Interviewer: The target is a HEAT repeat domain-containing protein from the Pseudomonas aeruginosa group.

Target sequence: MRSVEKLTQYEPTPDVLSSVRSALSDTDELVRLVSAEALGDWKDLSSESLLDNLLKDPDWLVRGEAAISLEKIGSQKNNRNY

Starting binder: SEEELLLRNQKLMALIMRRVRYYAEDFDGTPLGDKAAKDFAKIKRLGDKAKTAKEAAKVLAKAIEILADLNKEVKKAEDEADQ

Predicted complex (target, then binder):
Amino acid sequence: MRSVEKLTQYEPTPDVLSSVRSALSDTDELVRLVSAEALGDWKDLSSESLLDNLLKDPDWLVRGEAAISLEKIGSQKNNRNY
Amino acid sequence: SEEELLLRNQKLMALIMRRVRYYAEDFDGTPLGDKAAKDFAKIKRLGDKAKTAKEAAKVLAKAIEILADLNKEVKKAEDEADQ
């Protein structure tokens, strides 16, 4: 069976973070979806404003993922339980 | 408010769709993986068509049903591999 480890178990390099942040604007909603998931799982504070814009994404699934990722980043930033 | 309820629905849907996508990836190249990929596409199409909160709630219920079926298939496959 293939590994079920998520990509986000590894700390990303600055270049990977930059690429994934840019992918939040990709024309393919599945690319935007996976990118939003990764940035939330990495708790990338720099993505907060980009993810906030995704709450108005035309795709409903991307909107849901952006909300989850923002909550993950918010818990890191505020050090509060959700 | 209706906006808060819609956002909660979308978050629940995203969690379900993440799990279905992971099953498609984890079982890629097998019939179970093909089924999970088709289920993902089906739920996505249903969600794209939902125009009202009532319709969105029906999509969520269907997605839960589909995920429950996939969970059973995965459990069965894992148990057979252990035997």

All structures and outcomes here are computed predictions, not measurements.

Would Q10E, in the binder's first helix, be predicted to help or hurt the interaction?

Designer: Help. Q10 only grazes the target's W60, R63 and G64. E10 rests against W60 and R63 and forms a salt bridge with the arginine, which probably explains the gain. This becomes the incumbent, the best design so far.

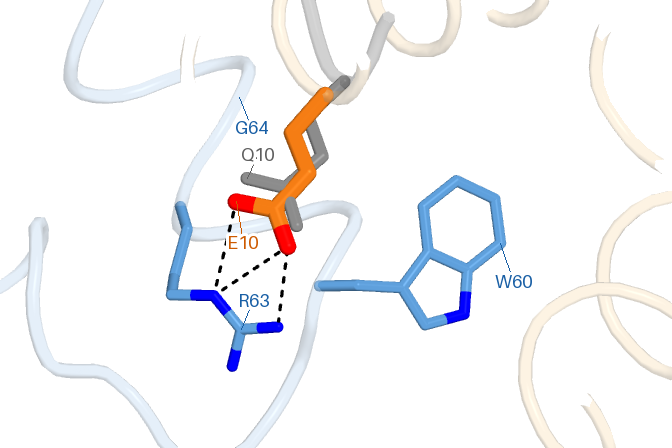
Q10E beside target W60, R63 and G64, with the old side chain gray, the new orange and target residues blue. Dashes in these pictures mark polar contacts in a single prediction; the text follows the consensus of the predictions, so the two can differ.

Interviewer: Predicted gain, loss or no change from E10N/D48G?

Designer: Loss. The variant cannot be placed reliably on the target. Asparagine lacks the charge to pair with target R63, and glycine in the second helix lacks the side chain that hydrogen-bonded to target W60. Either could matter.

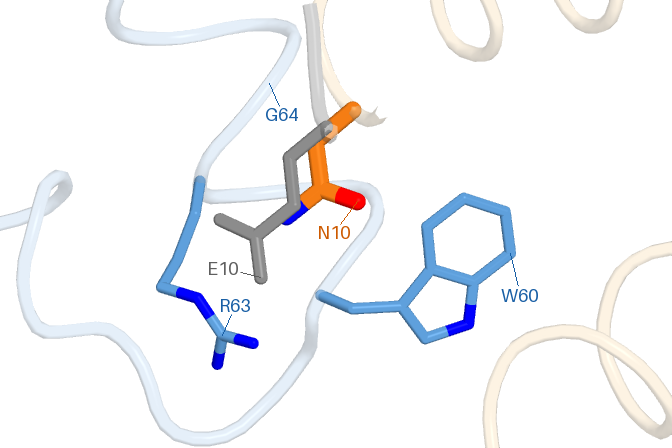
E10N near target W60, R63 and G64.

Interviewer: Does Y22I/K44L gain or lose predicted affinity against the incumbent?

Designer: It loses affinity, and its placement is uncertain too. Y22, in the first helix, hydrogen-bonds to target E37, while K44, in the second, forms salt bridges with target E29 and D59. Purely hydrophobic replacements can do neither, though I can't divide the blame.

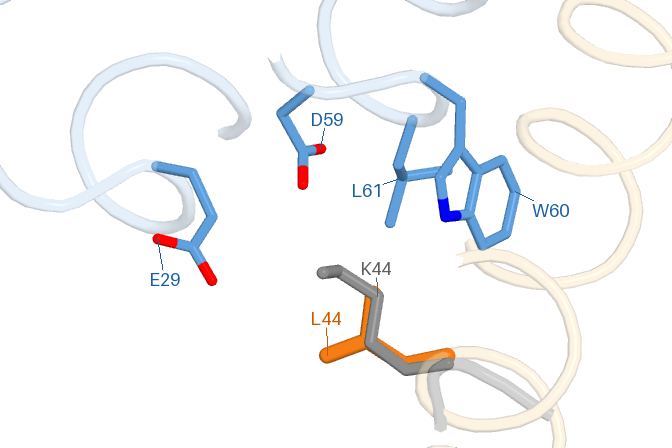
K44L, laid onto the earlier design's pose, with target E29, D59, W60 and L61.

Interviewer: Would you expect Y22D to bind more weakly or more strongly?

Designer: More weakly, most likely. The tyrosine lies against target K6 and E37, whereas aspartate finds no lasting partner. Binder F40 also loses touch with target L30. Shortening the side chain and bringing an acid near E37 may both contribute.

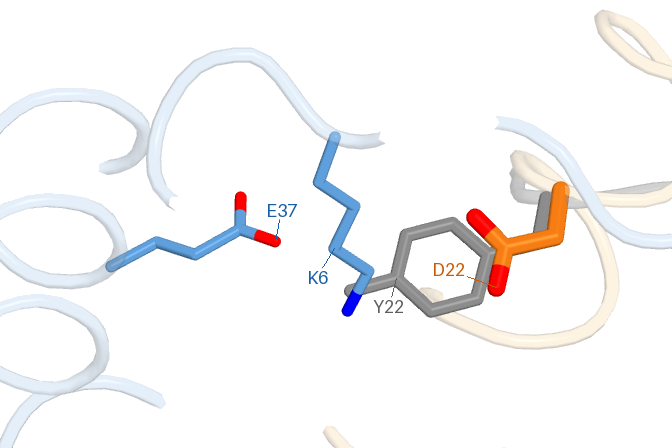
Y22D with target K6 and E37.

Interviewer: Tell me whether M13L/L15E gains or loses modelled affinity.

Designer: It gains affinity and becomes the incumbent. In the first helix, L13 keeps methionine's hydrophobic contact with target W60, and E15 still leans on target I68, although it sits near the like charge of target E71. Binder L7 picks up target R63, while a few contacts elsewhere disappear. None of this clearly explains the gain or credits either edit.

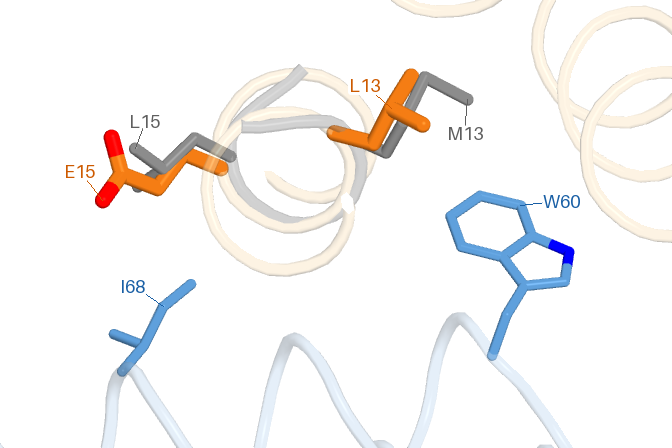
L15E and M13L with target W60 and I68.

Interviewer: Should K11Q/F40L help or hurt?

Designer: Hurt, by prediction. K11, in the first helix, lies along target A67 and I68 and forms a salt bridge with E71. Glutamine reduces that bridge to a hydrogen bond. F40, in the second helix, only brushed target L61, so I suspect the lost charge, but the edits aren't separated.

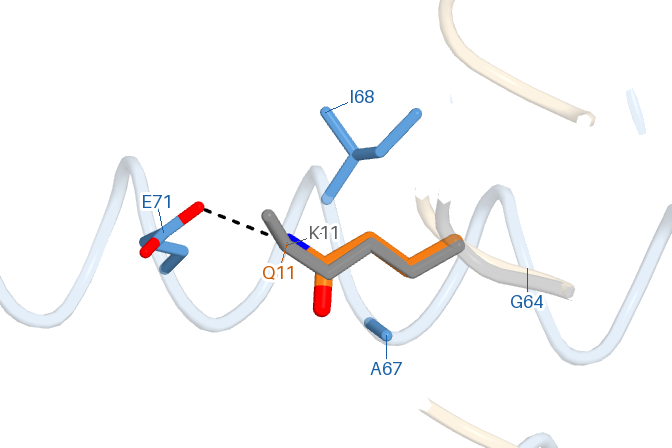
K11Q among target G64, A67, I68 and E71.

Interviewer: Gain, loss or no change expected from E10Q/K11R?

Designer: Loss. R11 keeps the bridge to target E71 and adds a hydrogen bond to the backbone of target Y82. Q10, however, trades its bridge with target R63 for a hydrogen bond. That fits the earlier preference for glutamate, without showing what arginine alone would do.

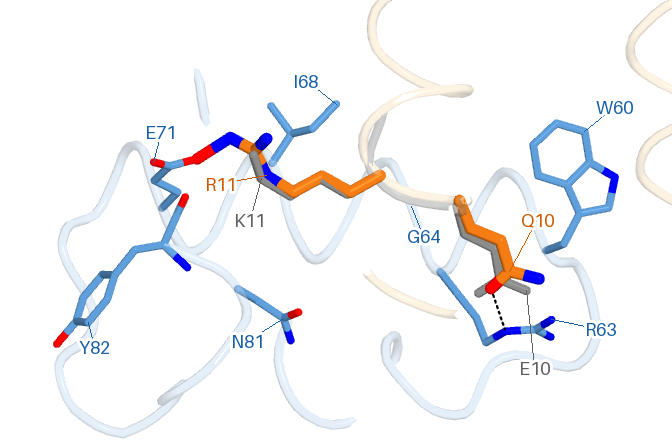
K11R and E10Q with target W60, R63, G64, I68, E71, N81 and Y82.

Interviewer: Compared with the incumbent, does M17F gain or lose computed affinity?

Designer: It loses a great deal. M17, in the first helix, touches both W60 and L61 on the target, and phenylalanine keeps only L61. A flexible chain apparently fits this hydrophobic spot better than a rigid ring.

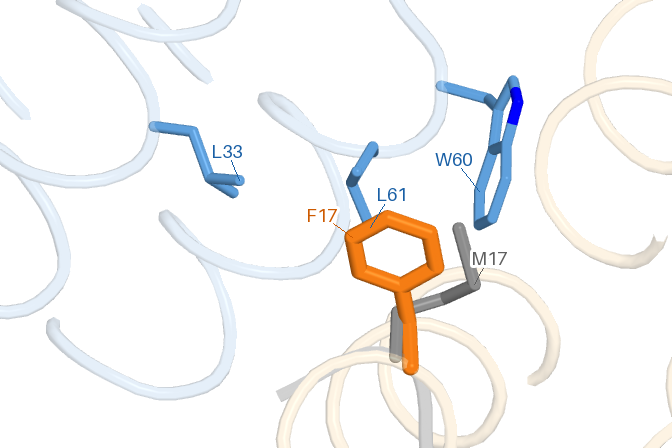
M17F with target L33, W60 and L61.

Interviewer: Would L13W be predicted to bind more weakly or more strongly?

Designer: Far more weakly. Leucine sits against target W60, as methionine did, but with tryptophan no dependable binding arrangement emerges. The large ring system may simply not fit.

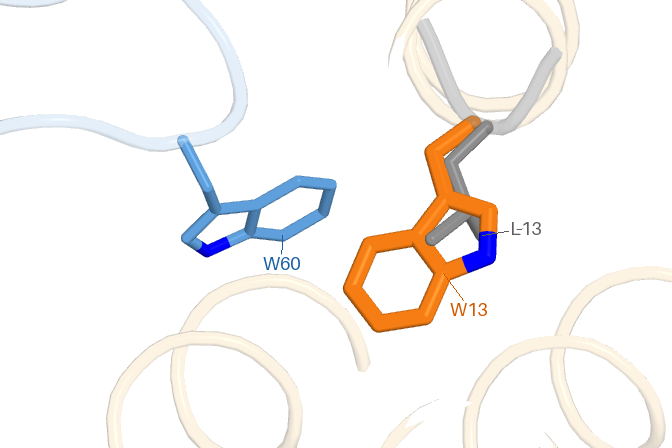
L13W beside target W60.

Interviewer: Does K11N/D26H gain or lose predicted affinity?

Designer: It loses heavily. Short, neutral N11 hydrogen-bonds to target E71 but gives up the salt bridge and the contact with I68. Further along the helix, H26 loses aspartate's contact with target R2, and Y22's hydrogen bond to target E37 also goes. This suggests position 11 needs length and charge, though both edits may contribute.

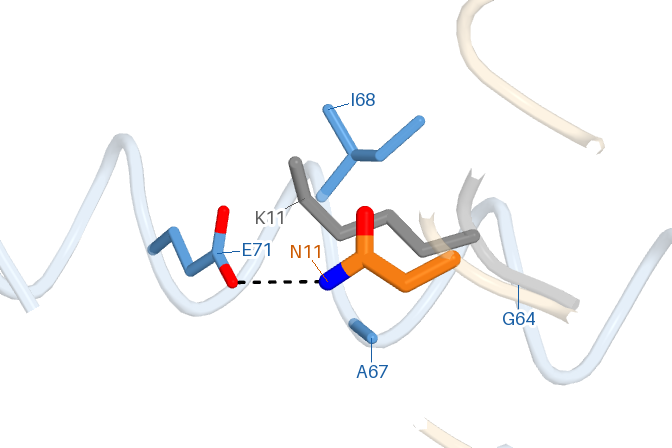
K11N with target G64, A67, I68 and E71.

Interviewer: Would Y22R help or hurt the modelled interaction?

Designer: Neither, really, so the incumbent stays. Tyrosine here touches target V4 and hydrogen-bonds to E37, while arginine holds on to nothing. Those contacts seem dispensable, so their loss alone is unlikely to explain the Y22D result.

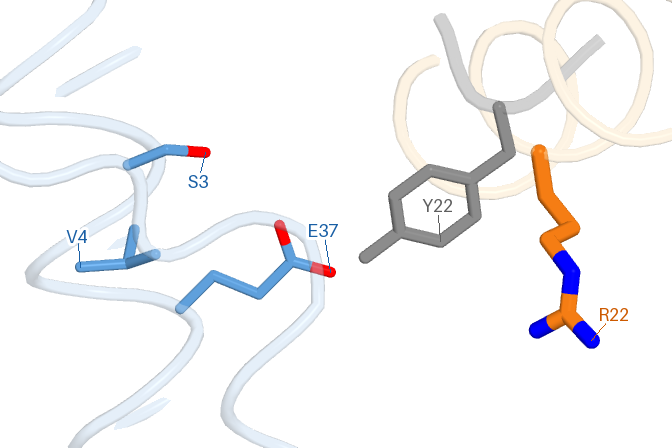
Y22R with target S3, V4 and E37.

Interviewer: Predicted gain, loss or no change from L6K?

Designer: No real change, and it isn't kept. L6, early in the first helix, has no stable target partner. Lysine brings a positive charge near target R63, and binder K44 gains a backbone hydrogen bond with target W60, with little net effect.

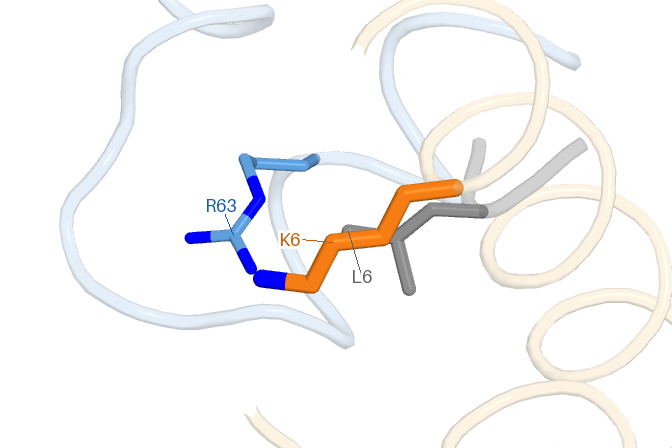
L6K near target R63.

Interviewer: Does L7F gain or lose computed affinity against the incumbent?

Designer: It loses affinity. The leucine nestles against target L55 and R63, whereas phenylalanine touches A67 instead. The smaller, branched side chain seems a better match for that site.

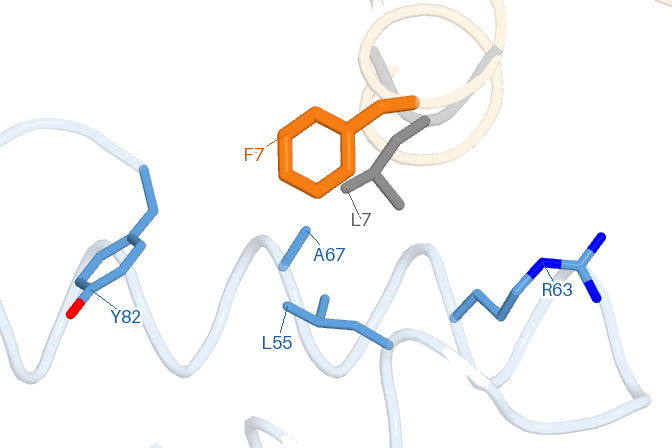
L7F with target L55, R63, A67 and Y82.

Interviewer: Would you expect Y22D/K44Y/K72P to bind more weakly or more strongly?

Designer: More strongly, and it becomes the incumbent. Y44 replaces lysine's salt bridge to target D59 with a hydrogen bond, lies against D59, W60 and L61, and makes a backbone hydrogen bond with W60. Binder D48 loses its hydrogen bond to W60, but also its like-charge approach to D59. D22 only skims target K6, and binder position 72, in the third helix, has no lasting target contact before or after. Since Y22D alone hurt an earlier design, Y44 is the likeliest contributor, but it isn't isolated.

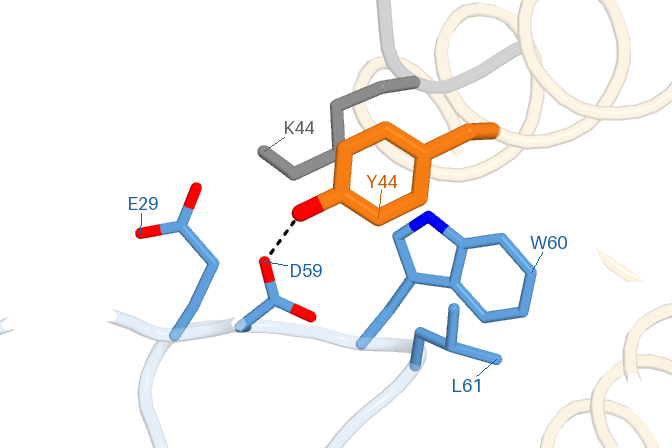
K44Y with target E29, D59, W60 and L61.

Interviewer: Tell me whether L7K/E10Q/E25D gains or loses modelled affinity.

Designer: It loses a lot. K7 abandons target L55 and R63, and Q10 keeps W60 but loses the R63 bridge. E25, in the first helix, hardly reached target M1, and D25 has no partner. Losing the hold around R63 is a plausible cause, though no single edit can be blamed.

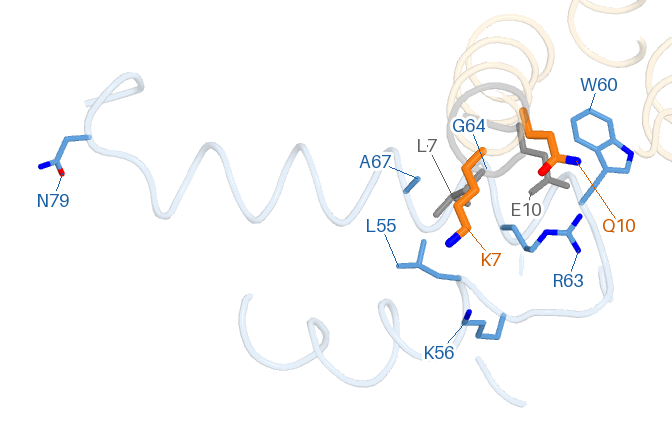
E10Q and L7K with target L55, K56, W60, R63, G64, A67 and N79.

Interviewer: Is D22Q predicted to help or hurt?

Designer: Neither, really, and D22 stays. Aspartate's contact with target K6 is marginal, and glutamine makes no persistent one, so little seems to be at stake.

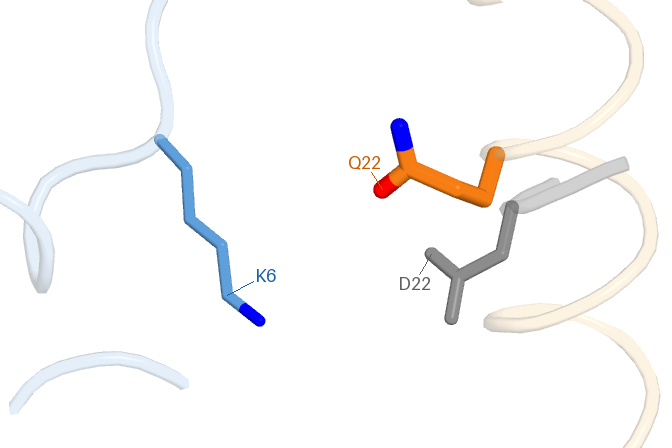
D22Q near target K6.

Interviewer: Gain, loss or no change expected from E10R/E25A/Y44F?

Designer: A large loss, with no trustworthy placement on the target. R10 would put a positive charge by target R63, and F44 lacks the hydroxyl for hydrogen bonding to target D59. A25 replaces a marginal contact. The first two look more suspect, but their effects can't be separated.

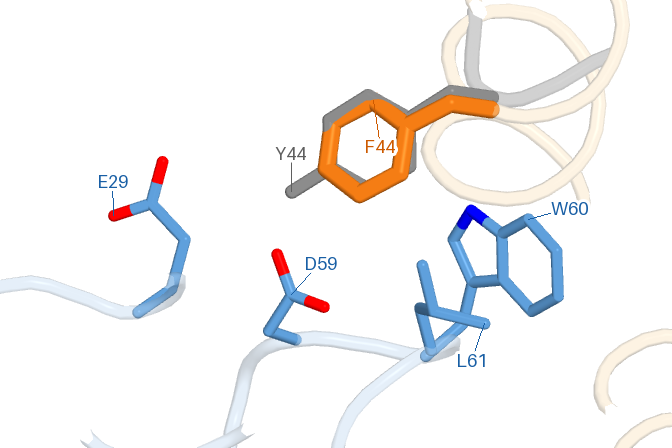
Y44F, laid onto the earlier design's pose, with target E29, D59, W60 and L61.

Interviewer: Which design is best overall?

Designer: The one carrying Q10E/M13L/L15E/Y22D/K44Y/K72P. It is predicted to bind far better than the start, with a confidently modelled interface.

Final binder: SEEELLLRNEKLLAEIMRRVRDYAEDFDGTPLGDKAAKDFAKIYRLGDKAKTAKEAAKVLAKAIEILADLNPEVKKAEDEADQ

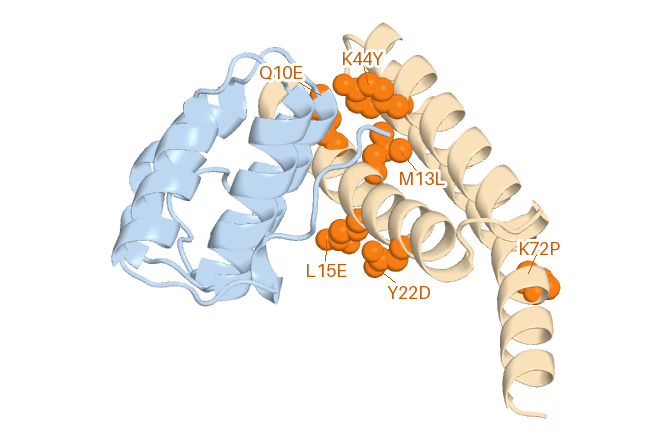
The final complex, target pale blue and binder pale orange, with side chains that differ from the start as orange spheres.

Interviewer: What does this target want from a binder?

Designer: The predictions favor a first helix that combines snug hydrophobic contacts with complementary charges. Binder L7 meets target L55 and R63, L13 meets W60, and M17 spans W60 and L61. Binder A14 sits against target G64, and E15 against I68.

For charge, they favor glutamate at binder position 10, facing target R63, and a long positive side chain at 11, facing E71. Binder R18 bridges to target E37, D41 and E65, and R21 to E37, although neither arginine was varied, nor was A14. From the second helix, the best design sets Y44 against target D59, W60 and L61, offering both a ring and a hydrogen bond.

Binder positions 6 and 22 look more tolerant, though aspartate at 22 hurt once. The predictions argue against aromatic replacements at 7, 13 and 17 and, less directly because other edits came along, against removing the charge at 10 or 11 or reversing it at 10.